# Reading a nanobody interface on a Nocardia immunity protein

The starting design is a 119-residue nanobody that sits across a surface made mostly of loops on immunity protein 35 of a Nocardia polymorphic toxin system.

Target: MSESESTEHSGGDLRLARVYDARDRRGLPIIDRPPVDPQLHEALLTYLEAAPVVLAARSLDIDEFAPDDRDVPMNYRTDGTWIWSGSVPHYLRKHGLPPEPGLVDHIRARDFQLPEVDEHTKDRAVSVITGP

Starting nanobody: QVQLVESGGGLVQPGGSLRLSCAASGSISSFNYVGWYRQAPGEQRESVASMTRSGSTYYADSVKGRFTISRDNAKNTVALQMNSLKPEDTAVYYCHARRLRRGSSQQYWGQGTQVTVSS

This is the structural model for those sequences.
Amino acid sequence: MSESESTEHSGGDLRLARVYDARDRRGLPIIDRPPVDPQLHEALLTYLEAAPVVLAARSLDIDEFAPDDRDVPMNYRTDGTWIWSGSVPHYLRKHGLPPEPGLVDHIRARDFQLPEVDEHTKDRAVSVITGP
Amino acid sequence: QVQLVESGGGLVQPGGSLRLSCAASGSISSFNYVGWYRQAPGEQRESVASMTRSGSTYYADSVKGRFTISRDNAKNTVALQMNSLKPEDTAVYYCHARRLRRGSSQQYWGQGTQVTVSS
């Protein structure tokens, strides 16, 4: 069995991306992540915004870095391995906030190729988002 | 507003060293990122080195082991030590800073300093 047959299959354990790393005592986001290289920026956004939506609300959320703006999508997407909120690509585009490094590394390892996601996996993604 | 001014660029032979410095007109201790980008003619600007507010550092693969970023919050300066320089490192180098906080999203760029590596 060769190294090339090691599975990249991720249908078992879906990972929910964190929008930022933590909040400090005043509730402000803490961000300790590699910046997104400008040369990868558009490809990363294209991937993050093309993945199927698995959960959505009709309304938009307030942008915490520009609170006069109510433009943050209230949805979640998945590629079958990761789940991320619509705020992830939104804050990357608008504010340069890097997505969680594991998600970025995953997308790069896939050469920005979005897989097909079956309905069972989408249902599991919803269960992860809504939790026990 | 914060202004960033780079210095320390110049002409150097391959294998040589340069130290870039970036002076900020205001406090940089609250910035999520301070760092260096570079742009060669006809190419897109690329990240070279970054330091987070907590002091974590990130480097482009092409410069790892040769370049070192440092920061002095008391002096409001960011430095890039560049060793073992190669012709491929020839570019305009820009100081960059980004601050994200409740109610604010700010980004600052310096005007750039030329680094030329040539025999």

Numbering is sequential along each chain, with no antibody scheme. Nothing here is measured in the lab: every structure and outcome is a computed prediction.

The binder grips two neighbouring patches. Along the target's I31 to P35 loop, it lays down Y33 from CDR1 and Y58 from CDR2, while its T52, S54 and S56 hydrogen-bond to target D32. CDR3 covers the patch around target F65 and H95. At the edge, framework residues Y37 and Q44 rest on target P38 and Q39.

Each variant is built on the best design so far, the reference, and compared with it. All changes are in the binder.

## 1. R102S, G103S, S105R

In CDR3, R102 grazes target R26 to L28 and E64, G103 shares a backbone hydrogen bond with target E64, and S105 hydrogen-bonds to target H95. What these changes do is sharply reduce predicted binding. No reliable pose emerges, though arginine may be too large for the serine's place.

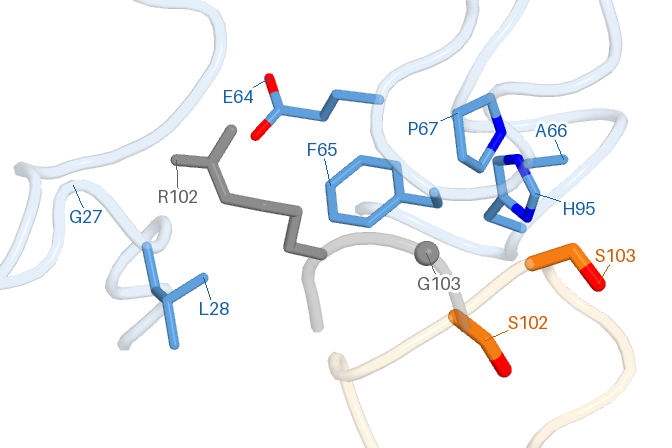
R102S and G103S overlaid on the reference pose near target G27, L28 and E64, with old side chains gray, new ones orange and target residues blue. The close-ups each come from a single predicted structure, whose polar contacts are dashed; the text goes by what most predictions agree on, which may be fewer bonds.

## 2. N32Y, R98F, S104R

N32 in CDR1 brushes target I31, while R98 and S104 in CDR3 hydrogen-bond to the backbones of target H95 and F65. This variant is predicted to associate far less readily than the reference. Its placement is uncertain, so contacts cannot say which change is responsible.

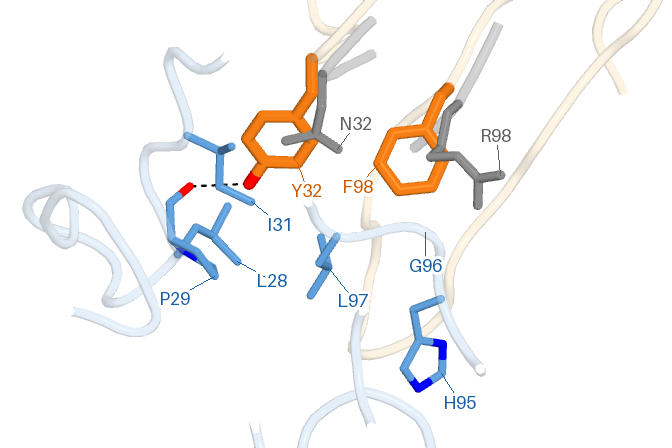
N32Y and R98F with target I31, H95 and G96.

## 3. Y33E, S104M

Y33 lies against target I31, R33, P35 and P98 and hydrogen-bonds to that arginine's backbone. Binder S104 pairs with the main chain of target F65. The predicted effect on binding is strongly detrimental. No pose is dependable, but a charged glutamate seems a poor substitute for a ring among prolines and an isoleucine.

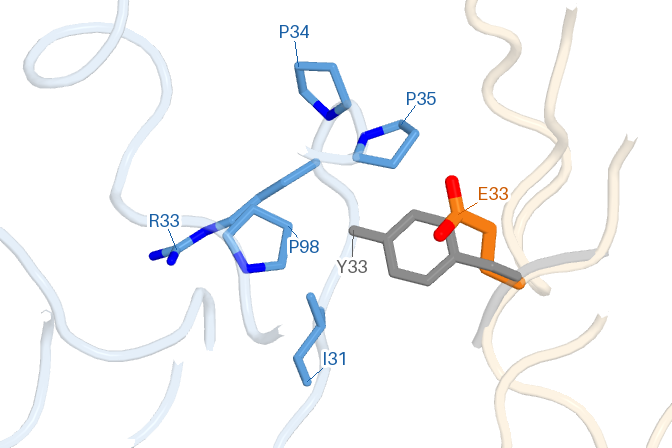
Y33E overlaid on the reference pose beside target I31, R33, P35 and P98.

## 4. S56G, R101F

S56 in CDR2 hydrogen-bonds to target D32, and R101 in CDR3 skims target E64 and F65. Predicted affinity is far lower than the reference's. The complex is poorly defined, and the missing hydroxyl, the new aromatic bulk or both could be the cause.

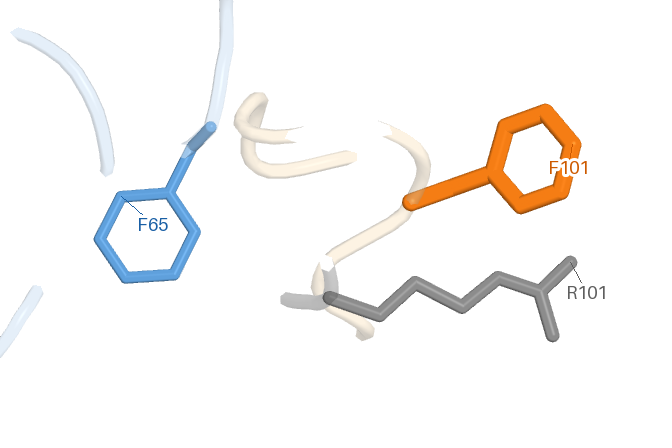
R101F overlaid on the reference pose beside target F65.

## 5. R98K, R101M, G103E

Within CDR3, R98 reaches the backbone of target H95, R101 is peripheral, and G103 pairs with target E64. Here the changes greatly lower modelled binding and leave no settled pose. Glutamate could restrict the loop or repel nearby acidic target residues, but its effect is not isolated.

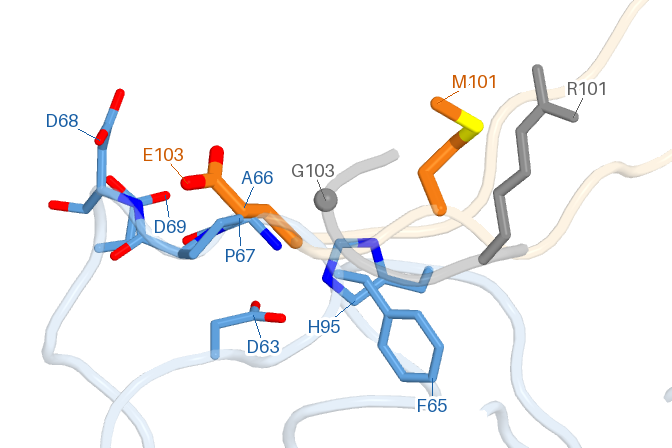
G103E and R101M overlaid on the reference pose near target D63, F65 and D68.

## 6. Y33L, R98I, Q107K

Y33 spans target I31, R33, P35 and P98. In CDR3, R98 bonds to target H95 and Q107 has no lasting contact. What the trio does is cut predicted binding severely.

Binder L33 keeps only target P35, I98 just brushes target H95 and G96, and K107 gains a hydrogen bond to the backbone of target K94. The tyrosine's lost contacts probably outweigh that gain.

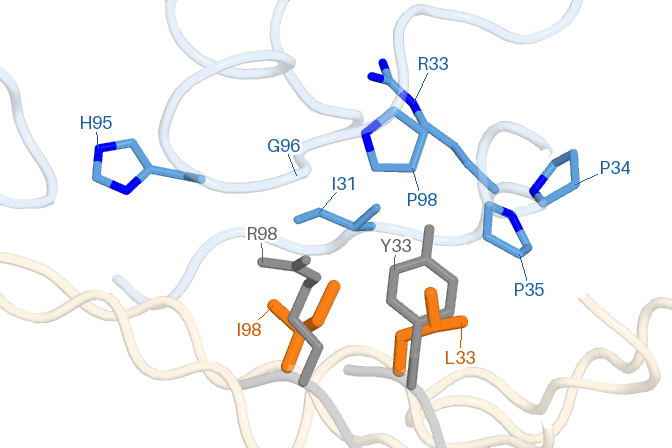
Y33L and R98I with target I31, P35, H95 and G96.

## 7. S56T, G103P

S56 offers its hydroxyl to target D32, and G103 bonds through its backbone to target E64. The variant is expected to associate far less readily, and it has no convincing placement. Proline is a plausible cause, since it removes a backbone NH and constrains the loop, though threonine may contribute.

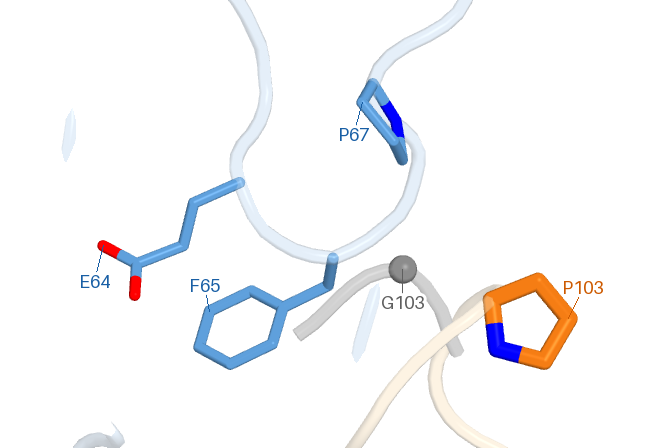
G103P overlaid on the reference pose near target E64, F65 and P67.

## 8. Y58E, S105T

Y58 in CDR2 covers target R33, P34 and P35, while S105 sits against target H95. The computed effect on binding is very unfavorable. Without a trustworthy pose, I can only suggest that glutamate covers the prolines poorly or that threonine's methyl crowds the histidine.

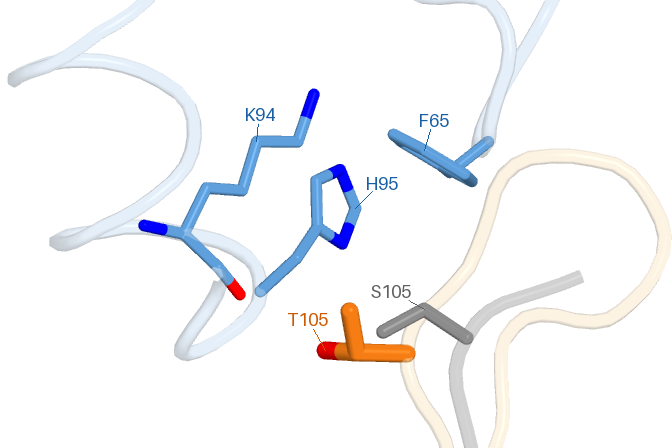
S105T overlaid on the reference pose near target F65, K94 and H95.

## 9. N32A, S105L

N32 makes glancing contact with target I31, and S105 both touches and hydrogen-bonds to target H95. Against the reference, predicted affinity is much lower. The binder finds no clear position. Leucine cannot replace the serine's hydroxyl, which may matter, although N32A is not ruled out.

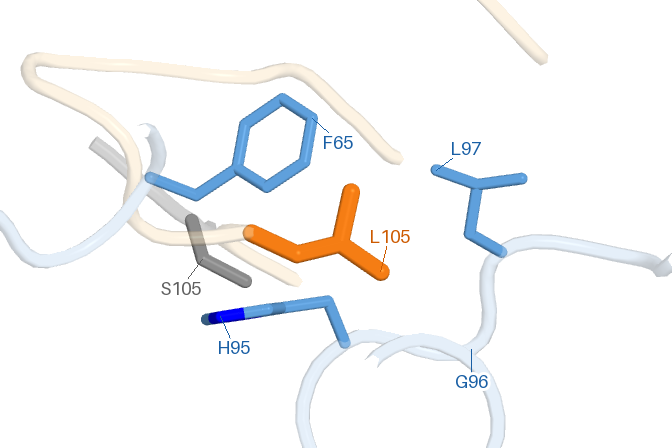
S105L overlaid on the reference pose near target F65, H95 and L97.

## 10. Y58F, L100N

Y58 lies over target R33 to P35, and L100 in CDR3 nestles among target I31, F65, H95 and L97. Here the pair lowers predicted binding steeply. The pose is unresolved, but putting a polar amide into a largely hydrophobic pocket is the likelier problem.

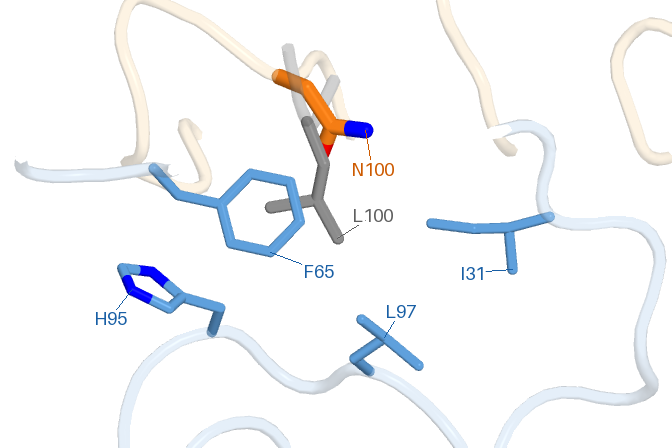
L100N overlaid on the reference pose among target I31, F65, H95 and L97.

## 11. Y33M, Y58F, S104F

Both tyrosines contact target R33 and P35, and S104 pairs with the backbone of target F65. What this set does is greatly weaken modelled binding, so the starting design remains the reference. No firm pose results. Flexible methionine may not replace the ring at binder position 33, and F104 may disturb CDR3.

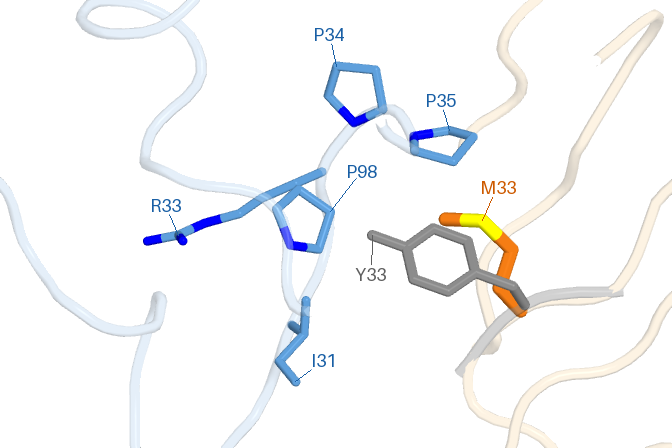
Y33M overlaid on the reference pose beside target I31, R33, P35 and P98.

## 12. Y58F, R98L, R99L

Y58 rests on target R33 to P35. In CDR3, R98 bonds to the backbone of target H95, while R99 has no persistent partner. This variant is predicted to associate more readily and becomes the reference, carrying all three changes forward.

Binder F58 keeps the same packing, so the hydroxyl looks dispensable. L98 gives up the hydrogen bond and only grazes target H95 and G96, and L99 still has no steady contact. The contacts do not explain the gain. Shedding two positive charges or altering the shape of CDR3 might help.

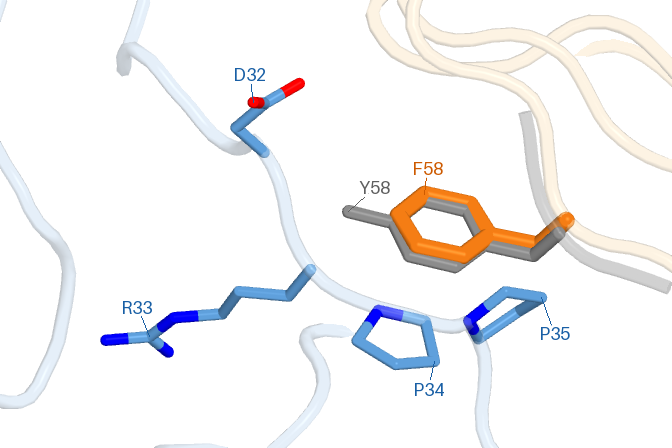
Y58F beside target D32, R33, P34 and P35.

## 13. S54G, S56G, R101K

Both CDR2 serines hydrogen-bond to target D32, and in this reference R101 leans on target L28. The effect on predicted binding is detrimental. Binder K101 preserves that packing, whereas neither glycine holds a contact, which points to weaker engagement of target D32 or a looser CDR2.

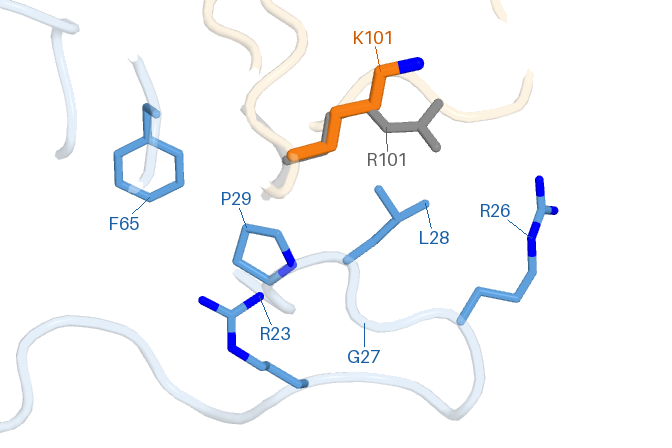
R101K near target R23, G27, L28 and F65.

## 14. F58H, L99I, R101V

F58 covers target R33 to P35, L99 has no regular contact, and R101 meets target L28. Computed affinity falls far below the reference's. The docking is unreliable. Polar histidine may suit the prolines less well, or the two β-branched residues may distort CDR3.

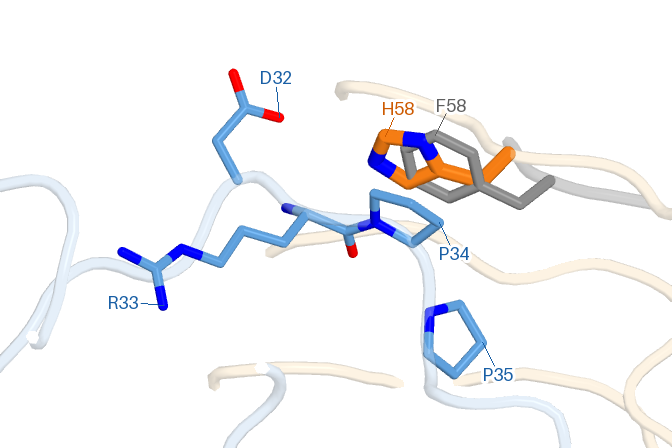
F58H beside target R33, P34 and P35.

## 15. R53N, R101I, G103V

R53 in CDR2 forms a salt bridge with target D24 and, like R101, touches target L28. Binder G103 pairs with target E64. Here the changes lower predicted binding drastically, with no credible pose. Losing the salt bridge and replacing a flexible glycine are both reasonable suspects.

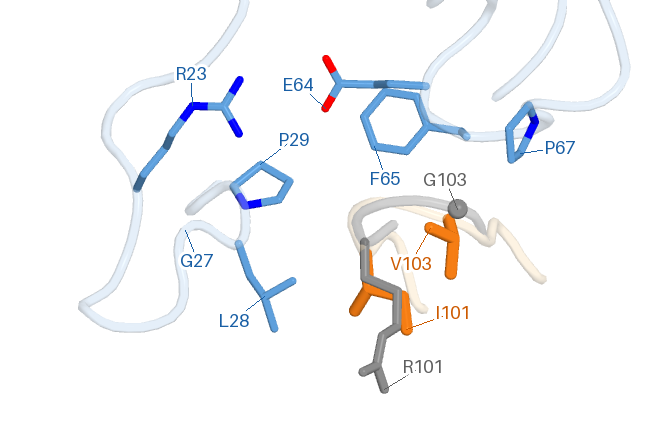
G103V and R101I near target L28, E64 and F65.

## 16. S54L, R101M

S54 hydrogen-bonds to target D32, and R101 lies against target L28. What this pair does is boost predicted binding, and both changes pass into the new reference.

Binder L54 trades the hydrogen bond for packing against target I30 and D32. M101 leaves target L28 and skims target E64 and F65, while binder L100 picks up target I31, a contact it also has in the starting design. Added hydrophobic contact is a likely explanation, though neither change is tested alone.

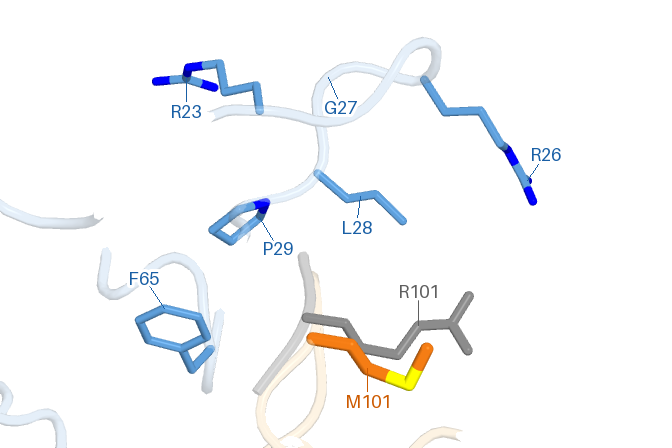
R101M with target R23, L28 and F65.

## 17. Y33V, F58G

The two rings, from CDR1 and CDR2, together cover target I31, R33 to P35 and P98. The variant is predicted to associate far less readily than the reference. Binder V33 reaches only target P35, and G58 makes no stable contact. Uncovering so much of this loop probably accounts for the drop.

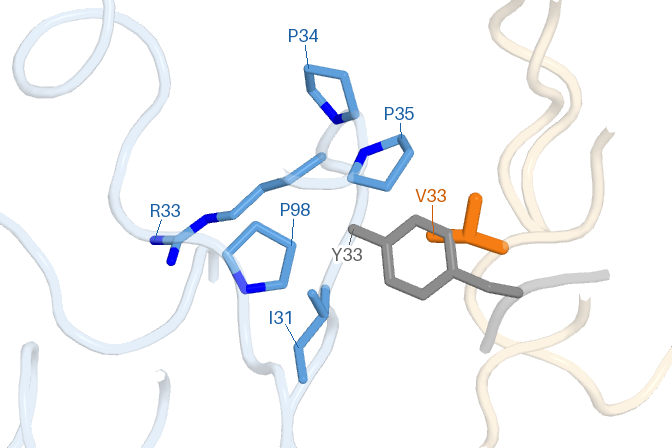
Y33V with target I31, R33, P35 and P98.

## 18. Y33F, L100N

Y33 packs along the target loop and bonds to the backbone of target R33, while L100 sits among target I31, F65, H95 and L97. The predicted effect on binding is severely detrimental.

Binder F33 retains target I31, R33 and P98 but loses P35 and the hydrogen bond. N100 leaves the pocket and merely brushes target R26, L28 and P29. Elsewhere, binder N32 gains a bond to the backbone of target I31, and binder R53 packs against target D24. Binder S47, F58 and G103, however, lose their respective contacts with target D37, P35 and E64. This suggests that the whole interface shifts when both anchors are altered.

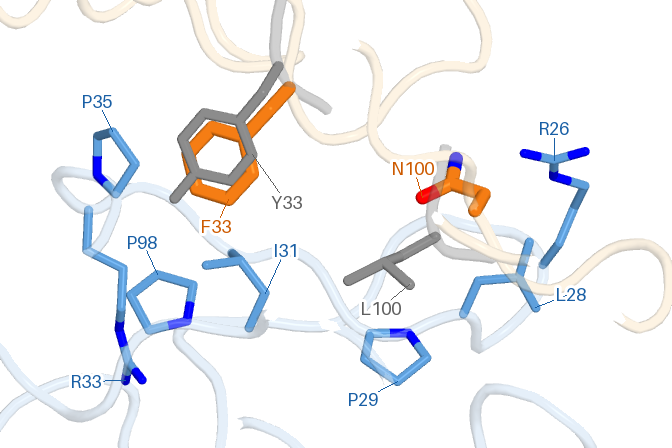
Y33F and L100N with target L28, I31, R33 and P98.

## The final design and what the target wants

The best design is variant 16, which carries S54L, Y58F, R98L, R99L and R101M. It is predicted to bind far better than the start, and its interface is modelled with confidence.

Final nanobody: QVQLVESGGGLVQPGGSLRLSCAASGSISSFNYVGWYRQAPGEQRESVASMTRLGSTFYADSVKGRFTISRDNAKNTVALQMNSLKPEDTAVYYCHALLLMRGSSQQYWGQGTQVTVSS

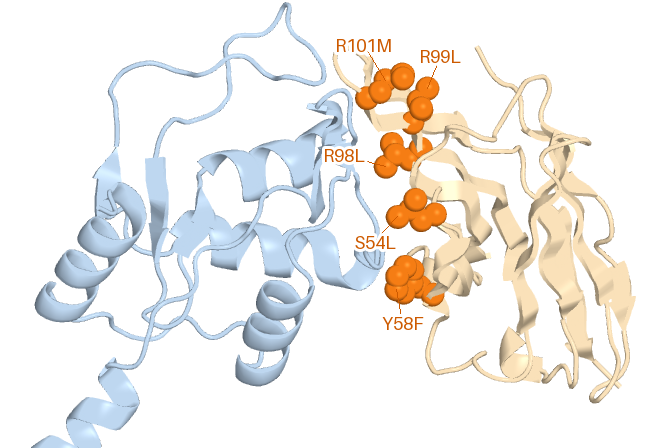
The final complex, with the target pale blue, the binder pale orange and side chains that differ from the start as orange spheres.

Every variant combines changes, so preferences at single positions are inferences. Along the target's I30 to P35 loop, the predictions favor tyrosine at binder position 33 and phenylalanine or tyrosine at 58, giving the prolines flat rings to lie against. They also favor keeping the hydroxyls of binder T52 and S56 on target D32, with leucine at 54 reaching target I30.

In CDR3, they favor hydrophobic L100 in the pocket by target F65 and L97, G103 and S104 pairing with the target backbone, and small, polar S105 against target H95. Binder positions 98, 99 and 101 make little direct contact and can exchange arginine for leucine, leucine and methionine, respectively.

The predictions argue against smaller or charged replacements for the two rings, a polar residue at binder position 100, larger side chains at 103 to 105, and stripping the CDR2 serines down to glycine.